Our target is a YafQ family toxin of a type II toxin-antitoxin system from Lactobacillaceae.

Here is the target sequence: MVYQYRPRKSFERSLTYLAQLDPTIVDETKAAILILLAGDSLPNDFQDHGLEGSYTGYREFHLRDTSKGQQPNEINDILIIYKIDDQDLIFIAVNIGSHNKLFHGHYRKNK

And here is the starting antibody Fv, numbered sequentially along each chain: VH: QVQLVQSGAEVKKPGASVKVSCKAFGYTFTDYYMHWVRQAPGQGLEWVGWILPKTGRTNYAQKFQGRVTMTRDTSISTAYMELSRLRSDDTAVYYCARSTNYHLVFGIWGQGTMVTVSS VL: DIQMTQSPSSVSASVGDRVTIACRASESILFFLNWYQQRPGKAPQLLIYAANNLESGVPSRFSGSGSGTDFTLTINSLQPEDFATYYCQQGYTEPTTFGGGTKLEIK

The two are predicted to dock like this:
């Protein structure tokens, strides 16, 4: 399947900001997004999964996970939130950032 | 083995219409976007629009909206572009181009169809 | 619409030379930048997609770099068959747009 790429402005602004801090984030984002745009599944290390509650219909994956013994920060804790419209074949890049930045501590993983 | 074969050159007068065909070989026609790109003599490349053969959905560059119609016949794996109310500045080679696995990346091109518009 | 500016518009070089062609987008296109080669009288051919991914069958002397607004195509050790016009194209937003082209001529 071939998906159209549709970034939200929040994603564009956030990625531009992160790239100023660490430009290798752009390369990592590219690799992951190209897999999804081709209709393929991400490797398991990305922990790609559906979100719940107020974020139902959105998905997220982990671009970077903070190493054991380190505190999360803007560049070592990075998630990408996205949405798929399978009817129109659209990949929507919603946002990128840390858990704290994206959720302000409000997201809870509920069943 | 994957290829796109276009219809032959056309000479038209201003105000007429032209319909260019693009027949696909060696792949599943409905799985990839088909784009049309034109090139005026001695000039660069200009995107006209796309059609998704699976659904028939289209999107046209604003410059061509209202004058271009893209269609397809999935039974013969053929895409069509029709441009109406021709003017001399529509003189160009018109290419069909198939996407890769990435929508706006043009991996396979037809040989081109010269459309000449002259009084 | 995103405007794509190529430089130079033409370049003369000898076989074996290294040639660099620049492409600038009027706003960020992230990594969604493609390069095409067009030999005289022929359709364009994809060389590089997503800034630096070499298309299958393209010789390794071709490479791409850049992200955001500034991109570069490099040809290492120029060969006679590389005499052509080169186009960049942004695949970030519709309408997709092309640079004005760079004509590579052999001295």
């Amino acid at each position: 399947m071939v998906y159209q790429y549709r970034p939200r402005k929040s994603f564009e602004r956030s990625l531009t900001y992160l790239a100023q801090l660490d430009p290798t984030i752009v390369d990592e984002t590219k690799a992951a997004i190209l897999i999804l745009l081709a209709g393929d599944s991400l490797p398991n290390d990305f922990q790609d999964h559906g979100l719940e509650g107020s974020y139902t219909g959105y998905r997220e994956f982990h671009l970077r996970d903070t190493s054991k013994g380190q505190q999360p920060n803007e560049i070592n804790d990075i998630l990408i939130i996205y949405k798929i419209d399978d009817q129109d074949l659209i990949f929507i890049a919603v946002n990128i950032g840390s858990h704290n930045k994206l959720f302000h501590g409000h997201y809870r993983k509920n069943k | 083995q994957v290829q796109l074969v276009q219809s032959g050159a056309e000479v038209k007068k201003p105000g007429a219409s032209v319909k260019v065909s693009c027949k696909a070989f060696g792949y599943t026609f409905t799985d990839y976007y088909m784009h049309w790109v034109r090139q005026a003599p001695g000039q660069g490349l200009e995107w006209v629009g796309w059609i998704l053969p699976k659904t028939g959905r289209t999107n046209y560059a604003q410059k061509f909206q209202g004058r271009v119609t893209m269609t397809r016949d999935t039974s013969i794996s053929t895409a069509y572009m029709e441009l109406s109310r021709l003017r001399s500045d529509d003189t160009a080679v018109y290419y069909c181009a198939r996407s890769t696995n990435y929508h706006l990346v043009f991996g396979i091109w037809g040989q081109g169809t010269m459309v000449t518009v002259s009084s | 619409d995103i405007q794509m500016t190529q430089s130079p518009s033409s370049v003369s070089a000898s076989v074996g030379d290294r040639v660099t062609i620049a492409c600038r987008a009027s706003e960020s296109i992230l990594f969604f930048l493609n390069w095409y080669q067009q030999r005289p009288g022929k359709a364009p051919q994809l060389l590089i997609y997503a800034a630096n991914n070499l298309e299958s069958g393209v010789p390794s002397r071709f490479s791409g770099s850049g992200s955001g607004t500034d991109f570069t195509l490099t040809i290492n050790s120029l060969q006679p068959e590389d005499f052509a016009t080169y186009y960049c194209q942004q695949g970030y937003t519709e309408p997709t747009t092309f640079g004005g082209g760079t004509k590579l001529e052999i001295k």

Every structure and every effect on binding that follows is a computed prediction, plausible perhaps, but never measured.

We begin with heavy p.Tyr33Leu + light p.Phe32Asn. Heavy Tyr33, in CDR-H1, rests against target Val2 and hydrogen-bonds to target Gln4, while light Phe32, in CDR-L1, lies against target Tyr5 and Leu37. Once these swaps are made, the predicted interaction is badly undermined. The antibody cannot be placed reliably, so we have no new contacts to read. Losing aromatic surface is a likely cause, though either swap could be responsible. The starting antibody remains the current lead.

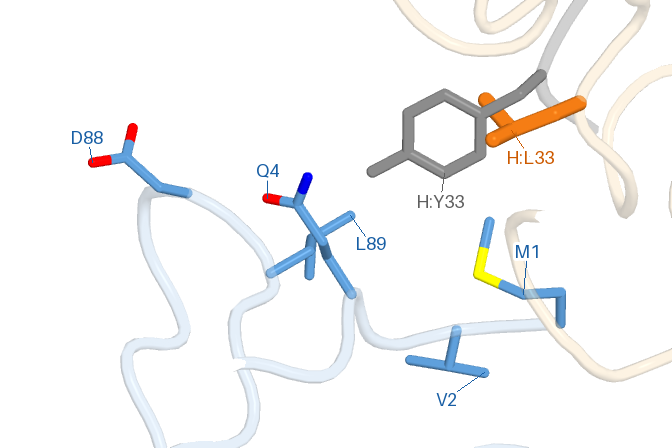
Heavy p.Tyr33Leu is shown near target Val2, Gln4 and Leu89, with the old side chain gray, the new one orange and target residues blue. These views use one predicted model apiece and draw its polar contacts as dashes; the description keeps to bonds found in a majority of the models.

Next comes heavy p.Tyr102Phe + light p.Phe31Asp. Heavy Tyr102, in CDR-H3, covers the target's helical residues Leu34, Leu37 and Ala38, and light Phe31, in CDR-L1, leans on target Lys30. With both applied, binding is presumably much reduced. No trustworthy pose emerges. We have removed a hydroxyl and traded a ring for a charge, and this design cannot separate their costs.

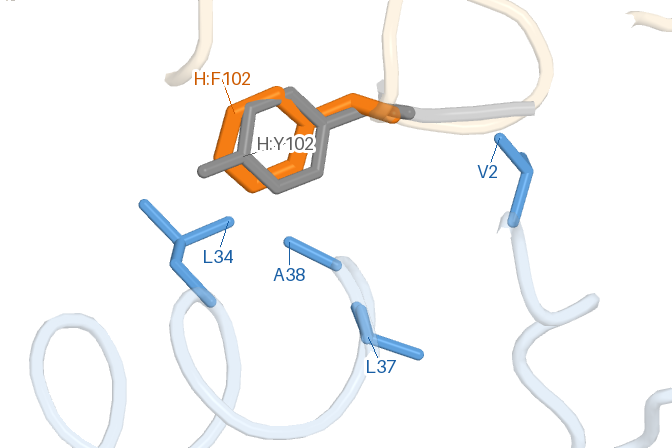
Heavy p.Tyr102Phe is laid onto the earlier design's pose, beside target Leu34, Leu37 and Ala38.

Now take light p.Tyr92Ser, in CDR-L3. The tyrosine sits against target Tyr5 and Pro7 and hydrogen-bonds to target Glu12. With this swap, the antibody's modelled hold loosens. Serine only grazes target Tyr5. It still has a hydroxyl, but is probably too short to reach the glutamate or fill the ring's space.

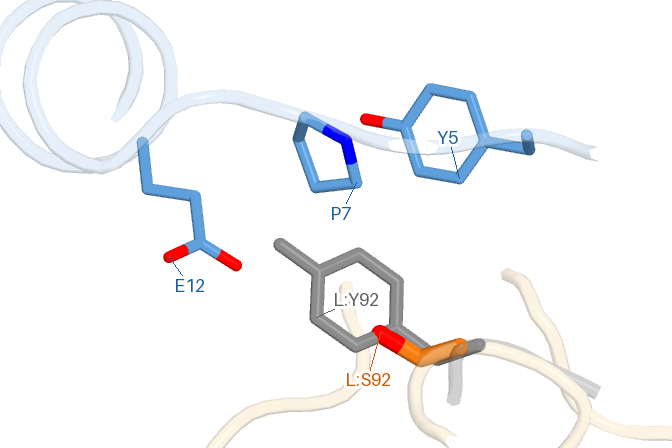
Light p.Tyr92Ser appears with target Tyr5, Pro7 and Glu12.

In CDR-L2, light p.Asn52Tyr replaces an asparagine that hydrogen-bonds to target Lys30. In terms of predicted binding, this is a long step backward from the current lead. The arrangement of the complex becomes uncertain. Perhaps a compact amide fits beside the lysine where a bulky ring cannot.

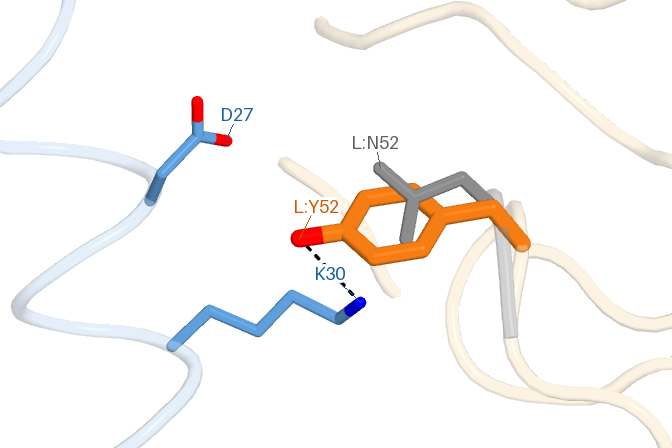
Light p.Asn52Tyr appears with target Asp27 and Lys30.

Over in CDR-H2, heavy p.Arg57Lys changes the residue that forms a salt bridge with Asp88, in a target loop. The computed effect on binding, judged against the current lead, is an improvement. Lysine keeps the bridge, and elsewhere light Phe31 gains contact with target Leu34. The smaller charged group may let the antibody settle a little differently, though the bridge alone does not explain the gain. We carry this swap forward.

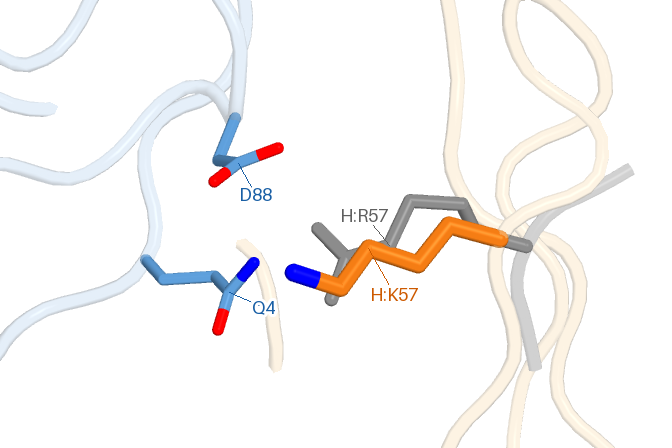
Heavy p.Arg57Lys is shown beside target Gln4 and Asp88.

On that background comes heavy p.Asn101Lys, at a CDR-H3 position touching target Ala38. This variant should bind far less tightly than the current lead. Yet lysine still touches the same alanine, so the contacts leave the loss unexplained. A long, charged side chain may simply be awkward here.

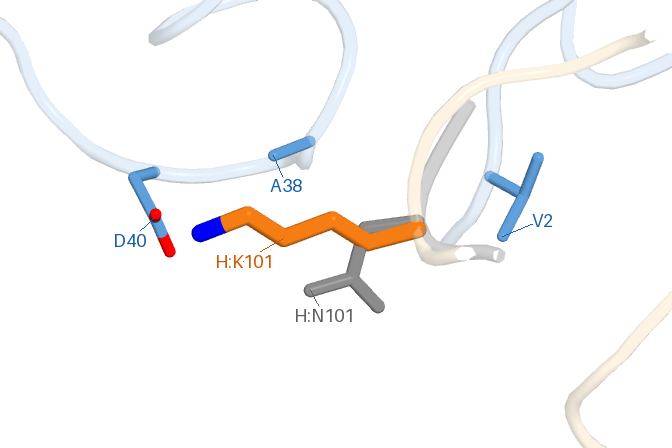
Heavy p.Asn101Lys is shown with target Val2, Ala38 and Asp40.

Further along that loop, heavy p.His103Pro replaces a histidine lying against target Gln4. Once this swap is made, the modelled interaction is severely weakened. Proline touches target Tyr3, Gln4 and Leu37. Heavy Tyr33 and heavy Lys54 gain hydrogen bonds to the target backbone at Asp88 and Asp86, respectively, and heavy Leu52 meets target Asp88. But heavy Tyr33 lets go of target Val2 and Gln4, and heavy Tyr102 loses target Leu37. Proline constrains the backbone, so it may reshape the loop and trade valuable contacts for poorer ones.

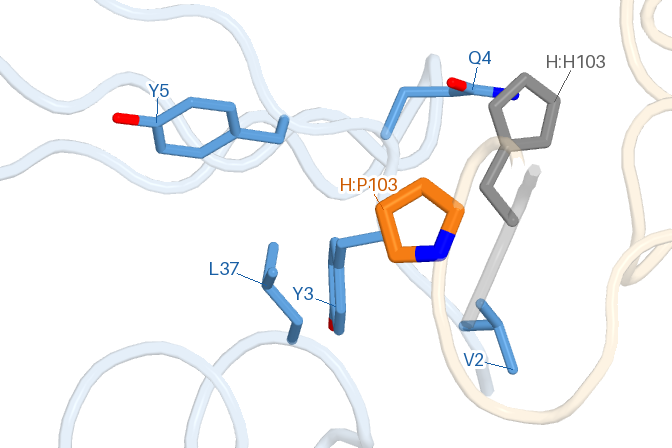
Heavy p.His103Pro appears among target Tyr3, Gln4 and Leu37.

Consider light p.Tyr92His, which puts a smaller ring where tyrosine meets target Tyr5, Pro7 and Glu12. With it applied, we expect reduced binding. Histidine keeps a hydrogen bond to the glutamate but gives up the packing. Light Phe31 also loses target Leu34, while heavy Tyr33 gains a hydrogen bond to the backbone of target Asp88. Apparently hydrogen bonding alone cannot replace all that tyrosine supplies.

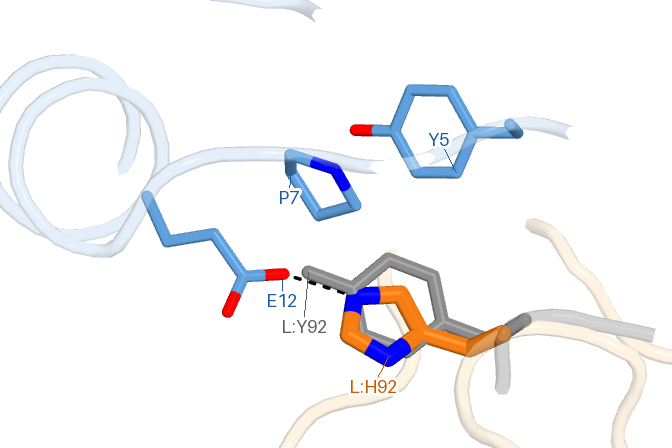
Light p.Tyr92His is drawn with target Tyr5, Pro7 and Glu12.

Now we see heavy p.Tyr102Phe by itself, over target Leu34, Leu37 and Ala38. With just that hydroxyl removed, the predicted hold loosens sharply. Phenylalanine retains target Leu34 and Ala38 but loses Leu37. Meanwhile heavy Tyr33 picks up target Leu89 and the backbone of target Asp88, and heavy Lys57 presses against that aspartate. No hydrogen bond to the target is seen for the hydroxyl, so the size of the loss is puzzling; it may help position the ring or its loop.

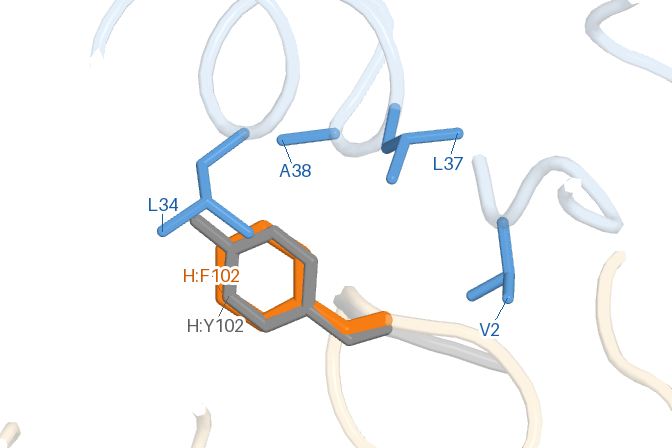
Heavy p.Tyr102Phe is drawn with target Leu34, Leu37 and Ala38.

The next design, heavy p.Tyr33Gln, replaces the ring that touches target Val2 and hydrogen-bonds to target Gln4. For predicted binding, it is a major step back from the current lead. No dependable binding geometry remains. Glutamine can make hydrogen bonds too, which suggests that this site needs the broad, rigid surface of a ring.

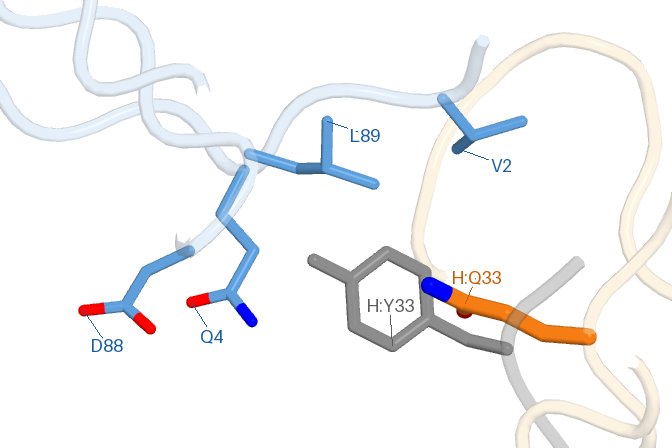
Heavy p.Tyr33Gln appears near target Val2, Gln4 and Leu89.

In CDR-L1 we have light p.Leu30Val + light p.Phe31Gln. The leucine contacts target Leu15, and the phenylalanine spans target Lys30 and Leu34. The computed effect, judged against the current lead, is a large reduction in binding. The antibody's position is left unresolved. Valine has less reach and glutamine is more polar, so either could spoil the nonpolar fit against these helical residues.

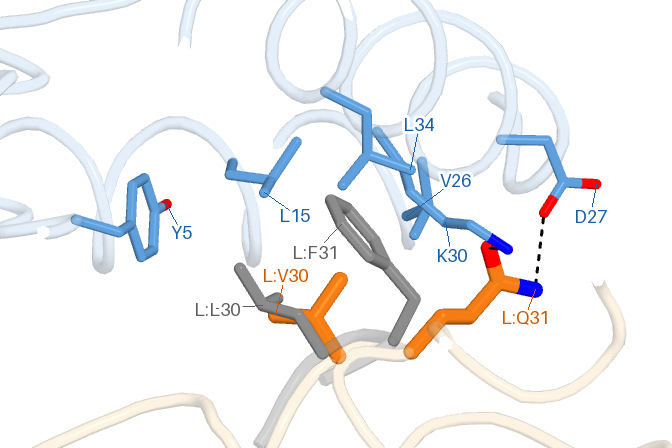
Light p.Leu30Val + light p.Phe31Gln are shown with target Leu15, Lys30 and Leu34.

What about heavy p.His103Ile, where histidine rests on target Gln4? This variant is expected to bind much less tightly than the current lead. Its pose is too uncertain to interpret. Since proline also fares poorly, histidine's flat, polar ring may suit this spot, or support the loop, in a way that these aliphatic residues do not.

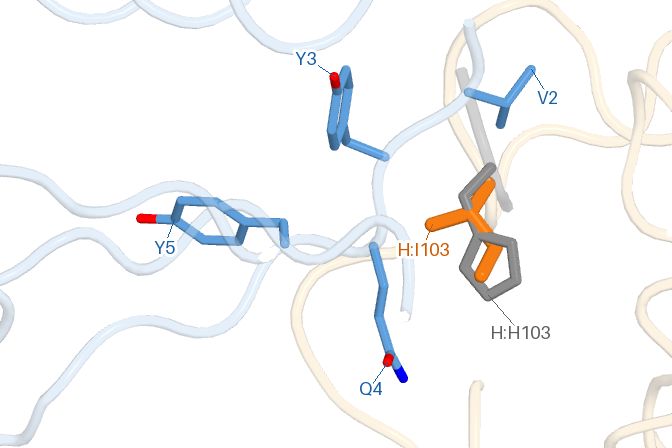
Heavy p.His103Ile is shown beside target Tyr3, Gln4 and Tyr5.

We move to heavy p.Leu52Glu + light p.Tyr92Asp. Heavy Leu52, in CDR-H2, just brushes target Leu89, and light Tyr92 engages target Tyr5, Pro7 and Glu12. Once both swaps are made, the predicted interaction is deeply undermined. There is no credible placement to inspect. Aspartate could repel target Glu12, and glutamate may sit uncomfortably near target Asp88, but we cannot divide the blame.

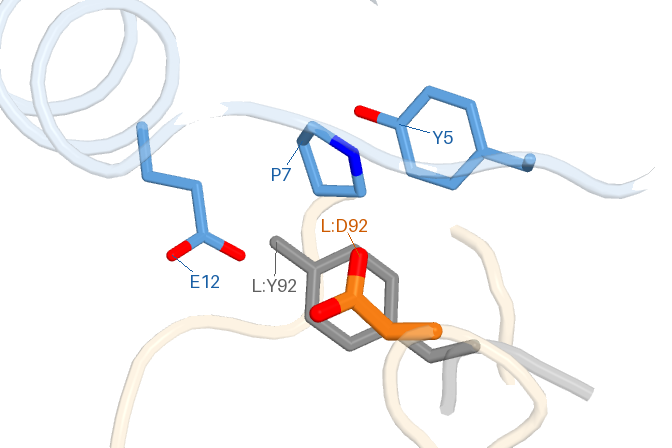
Light p.Tyr92Asp appears beside target Tyr5, Pro7 and Glu12.

Then comes heavy p.Tyr33Trp, again replacing the tyrosine at target Val2 and Gln4. With this swap applied, binding is predicted to be enhanced. Tryptophan hydrogen-bonds to the backbone of target Val2 and spreads across target Val2, Gln4 and Leu89. Its larger ring system probably fills the site better while still offering a hydrogen-bond donor, which fits the poor showing of the designs with glutamine or leucine here. It joins heavy Lys57 in the current lead.

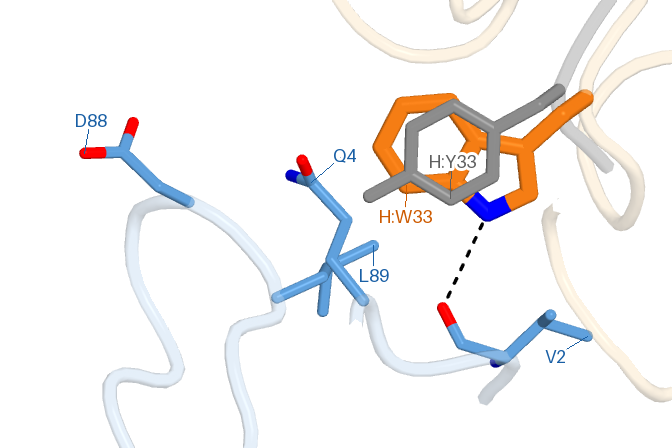
Heavy p.Tyr33Trp is drawn with target Val2, Gln4 and Leu89.

Back in CDR-L2, light p.Ala50Asp alters a residue whose backbone hydrogen-bonds to target Lys30. With aspartate there, the modelled hold loosens greatly. The complex has no well-defined arrangement. An acid near a lysine sounds attractive, but the existing bond uses the main chain, and there may be no room for a larger, charged side chain.

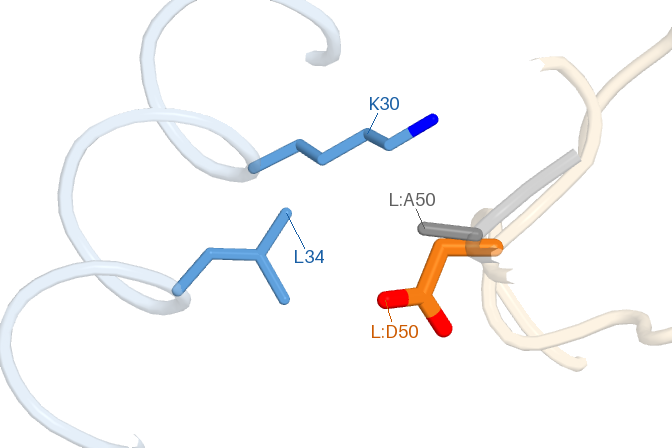
Light p.Ala50Asp is drawn with target Lys30 and Leu34.

Now consider light p.Asn53Asp + light p.Tyr92Lys. The asparagine, in CDR-L2, hydrogen-bonds to target Lys30; the tyrosine touches target Tyr5 and Pro7 and hydrogen-bonds to target Glu12. In terms of predicted binding, the pair is an improvement over the current lead. Light Asp53 forms a salt bridge with target Lys30, and light Lys92 forms one with target Glu12 while still lying against target Tyr5. Matching charges plausibly helps, and lysine combines packing with a polar bond, as serine and histidine do not here. Neither swap is tested alone, so the credit goes to the pair, and both are kept.

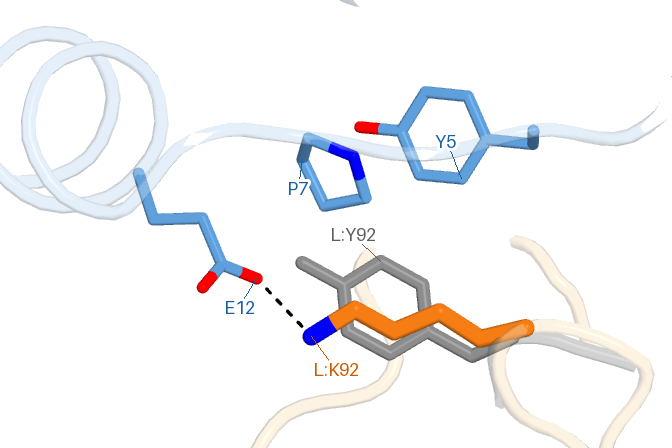
Light p.Tyr92Lys is shown with target Tyr5, Pro7 and Glu12.

From there, heavy p.Lys57Arg + light p.Lys92Val changes the heavy lysine paired with target Asp88 and the light lysine that meets target Tyr5 and Glu12. The expected effect on binding, against the current lead, is a steep reduction. Arginine keeps its salt bridge, while valine keeps only the contact with target Tyr5. Losing the bridge to target Glu12 probably matters, but arginine is already the less favored residue at heavy position 57, so both may contribute.

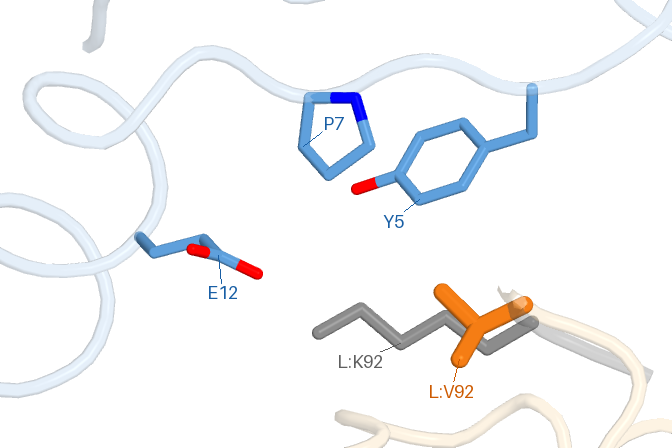
Light p.Lys92Val appears with target Tyr5, Pro7 and Glu12.

Take light p.Phe31Asp on its own, replacing the ring over target Lys30 and Leu34. By prediction, this variant should bind far less tightly than the current lead. It yields no reliable pose. Every design that makes this position polar fares badly, suggesting that the site calls for nonpolar contact with the leucine and the lysine's hydrocarbon stem, which an opposite charge cannot replace.

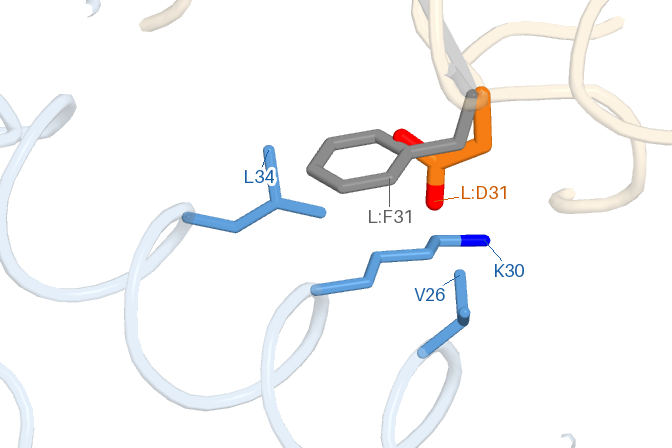
Light p.Phe31Asp is laid onto the earlier design's pose, near target Val26, Lys30 and Leu34.

So the best design overall carries heavy p.Tyr33Trp + heavy p.Arg57Lys + light p.Asn53Asp + light p.Tyr92Lys. It is predicted to bind far better than the starting antibody, and its interface is modelled with confidence.

Here is its sequence: VH: QVQLVQSGAEVKKPGASVKVSCKAFGYTFTDYWMHWVRQAPGQGLEWVGWILPKTGKTNYAQKFQGRVTMTRDTSISTAYMELSRLRSDDTAVYYCARSTNYHLVFGIWGQGTMVTVSS VL: DIQMTQSPSSVSASVGDRVTIACRASESILFFLNWYQQRPGKAPQLLIYAANDLESGVPSRFSGSGSGTDFTLTINSLQPEDFATYYCQQGKTEPTTFGGGTKLEIK

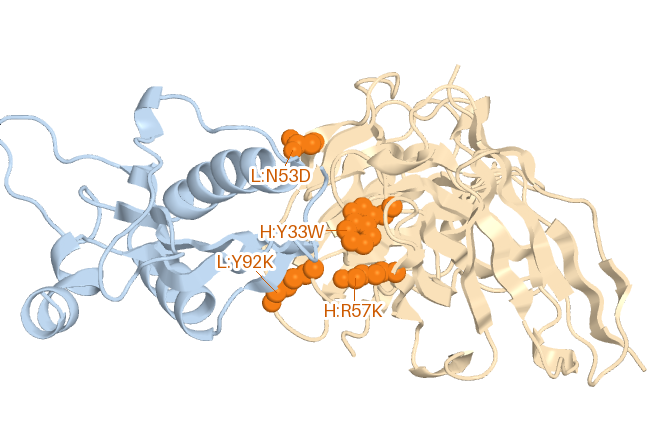
The whole final complex shows the target in pale blue and the antibody in pale orange, with side chains that differ from the start as orange spheres.

What, then, does this target want? The predictions favor aromatic packing together with well-placed charges. For packing, they prefer tryptophan at heavy 33, over target Val2, Gln4 and Leu89, and tyrosine, hydroxyl included, at heavy 102, over target Leu34, Leu37 and Ala38. They also favor light Phe31 against target Lys30 and Leu34. Light Leu30, on target Leu15, and light Phe32, on target Tyr5 and Leu37, seem worth keeping, though each is changed only in a pair. For charge, they favor lysine at heavy 57 facing target Asp88 and, taken together, aspartate at light 53 facing target Lys30 and lysine at light 92 facing target Glu12.

The predictions also favor leaving light Ala50 and light Asn52 compact, and retaining heavy Asn101 and heavy His103. They argue against stripping the rings from heavy 33 or light 31, against short side chains at light 92, and against adding an acid merely because target Lys30 is nearby. A charge seems to pay only where it can reach its partner and leave the surrounding fit intact.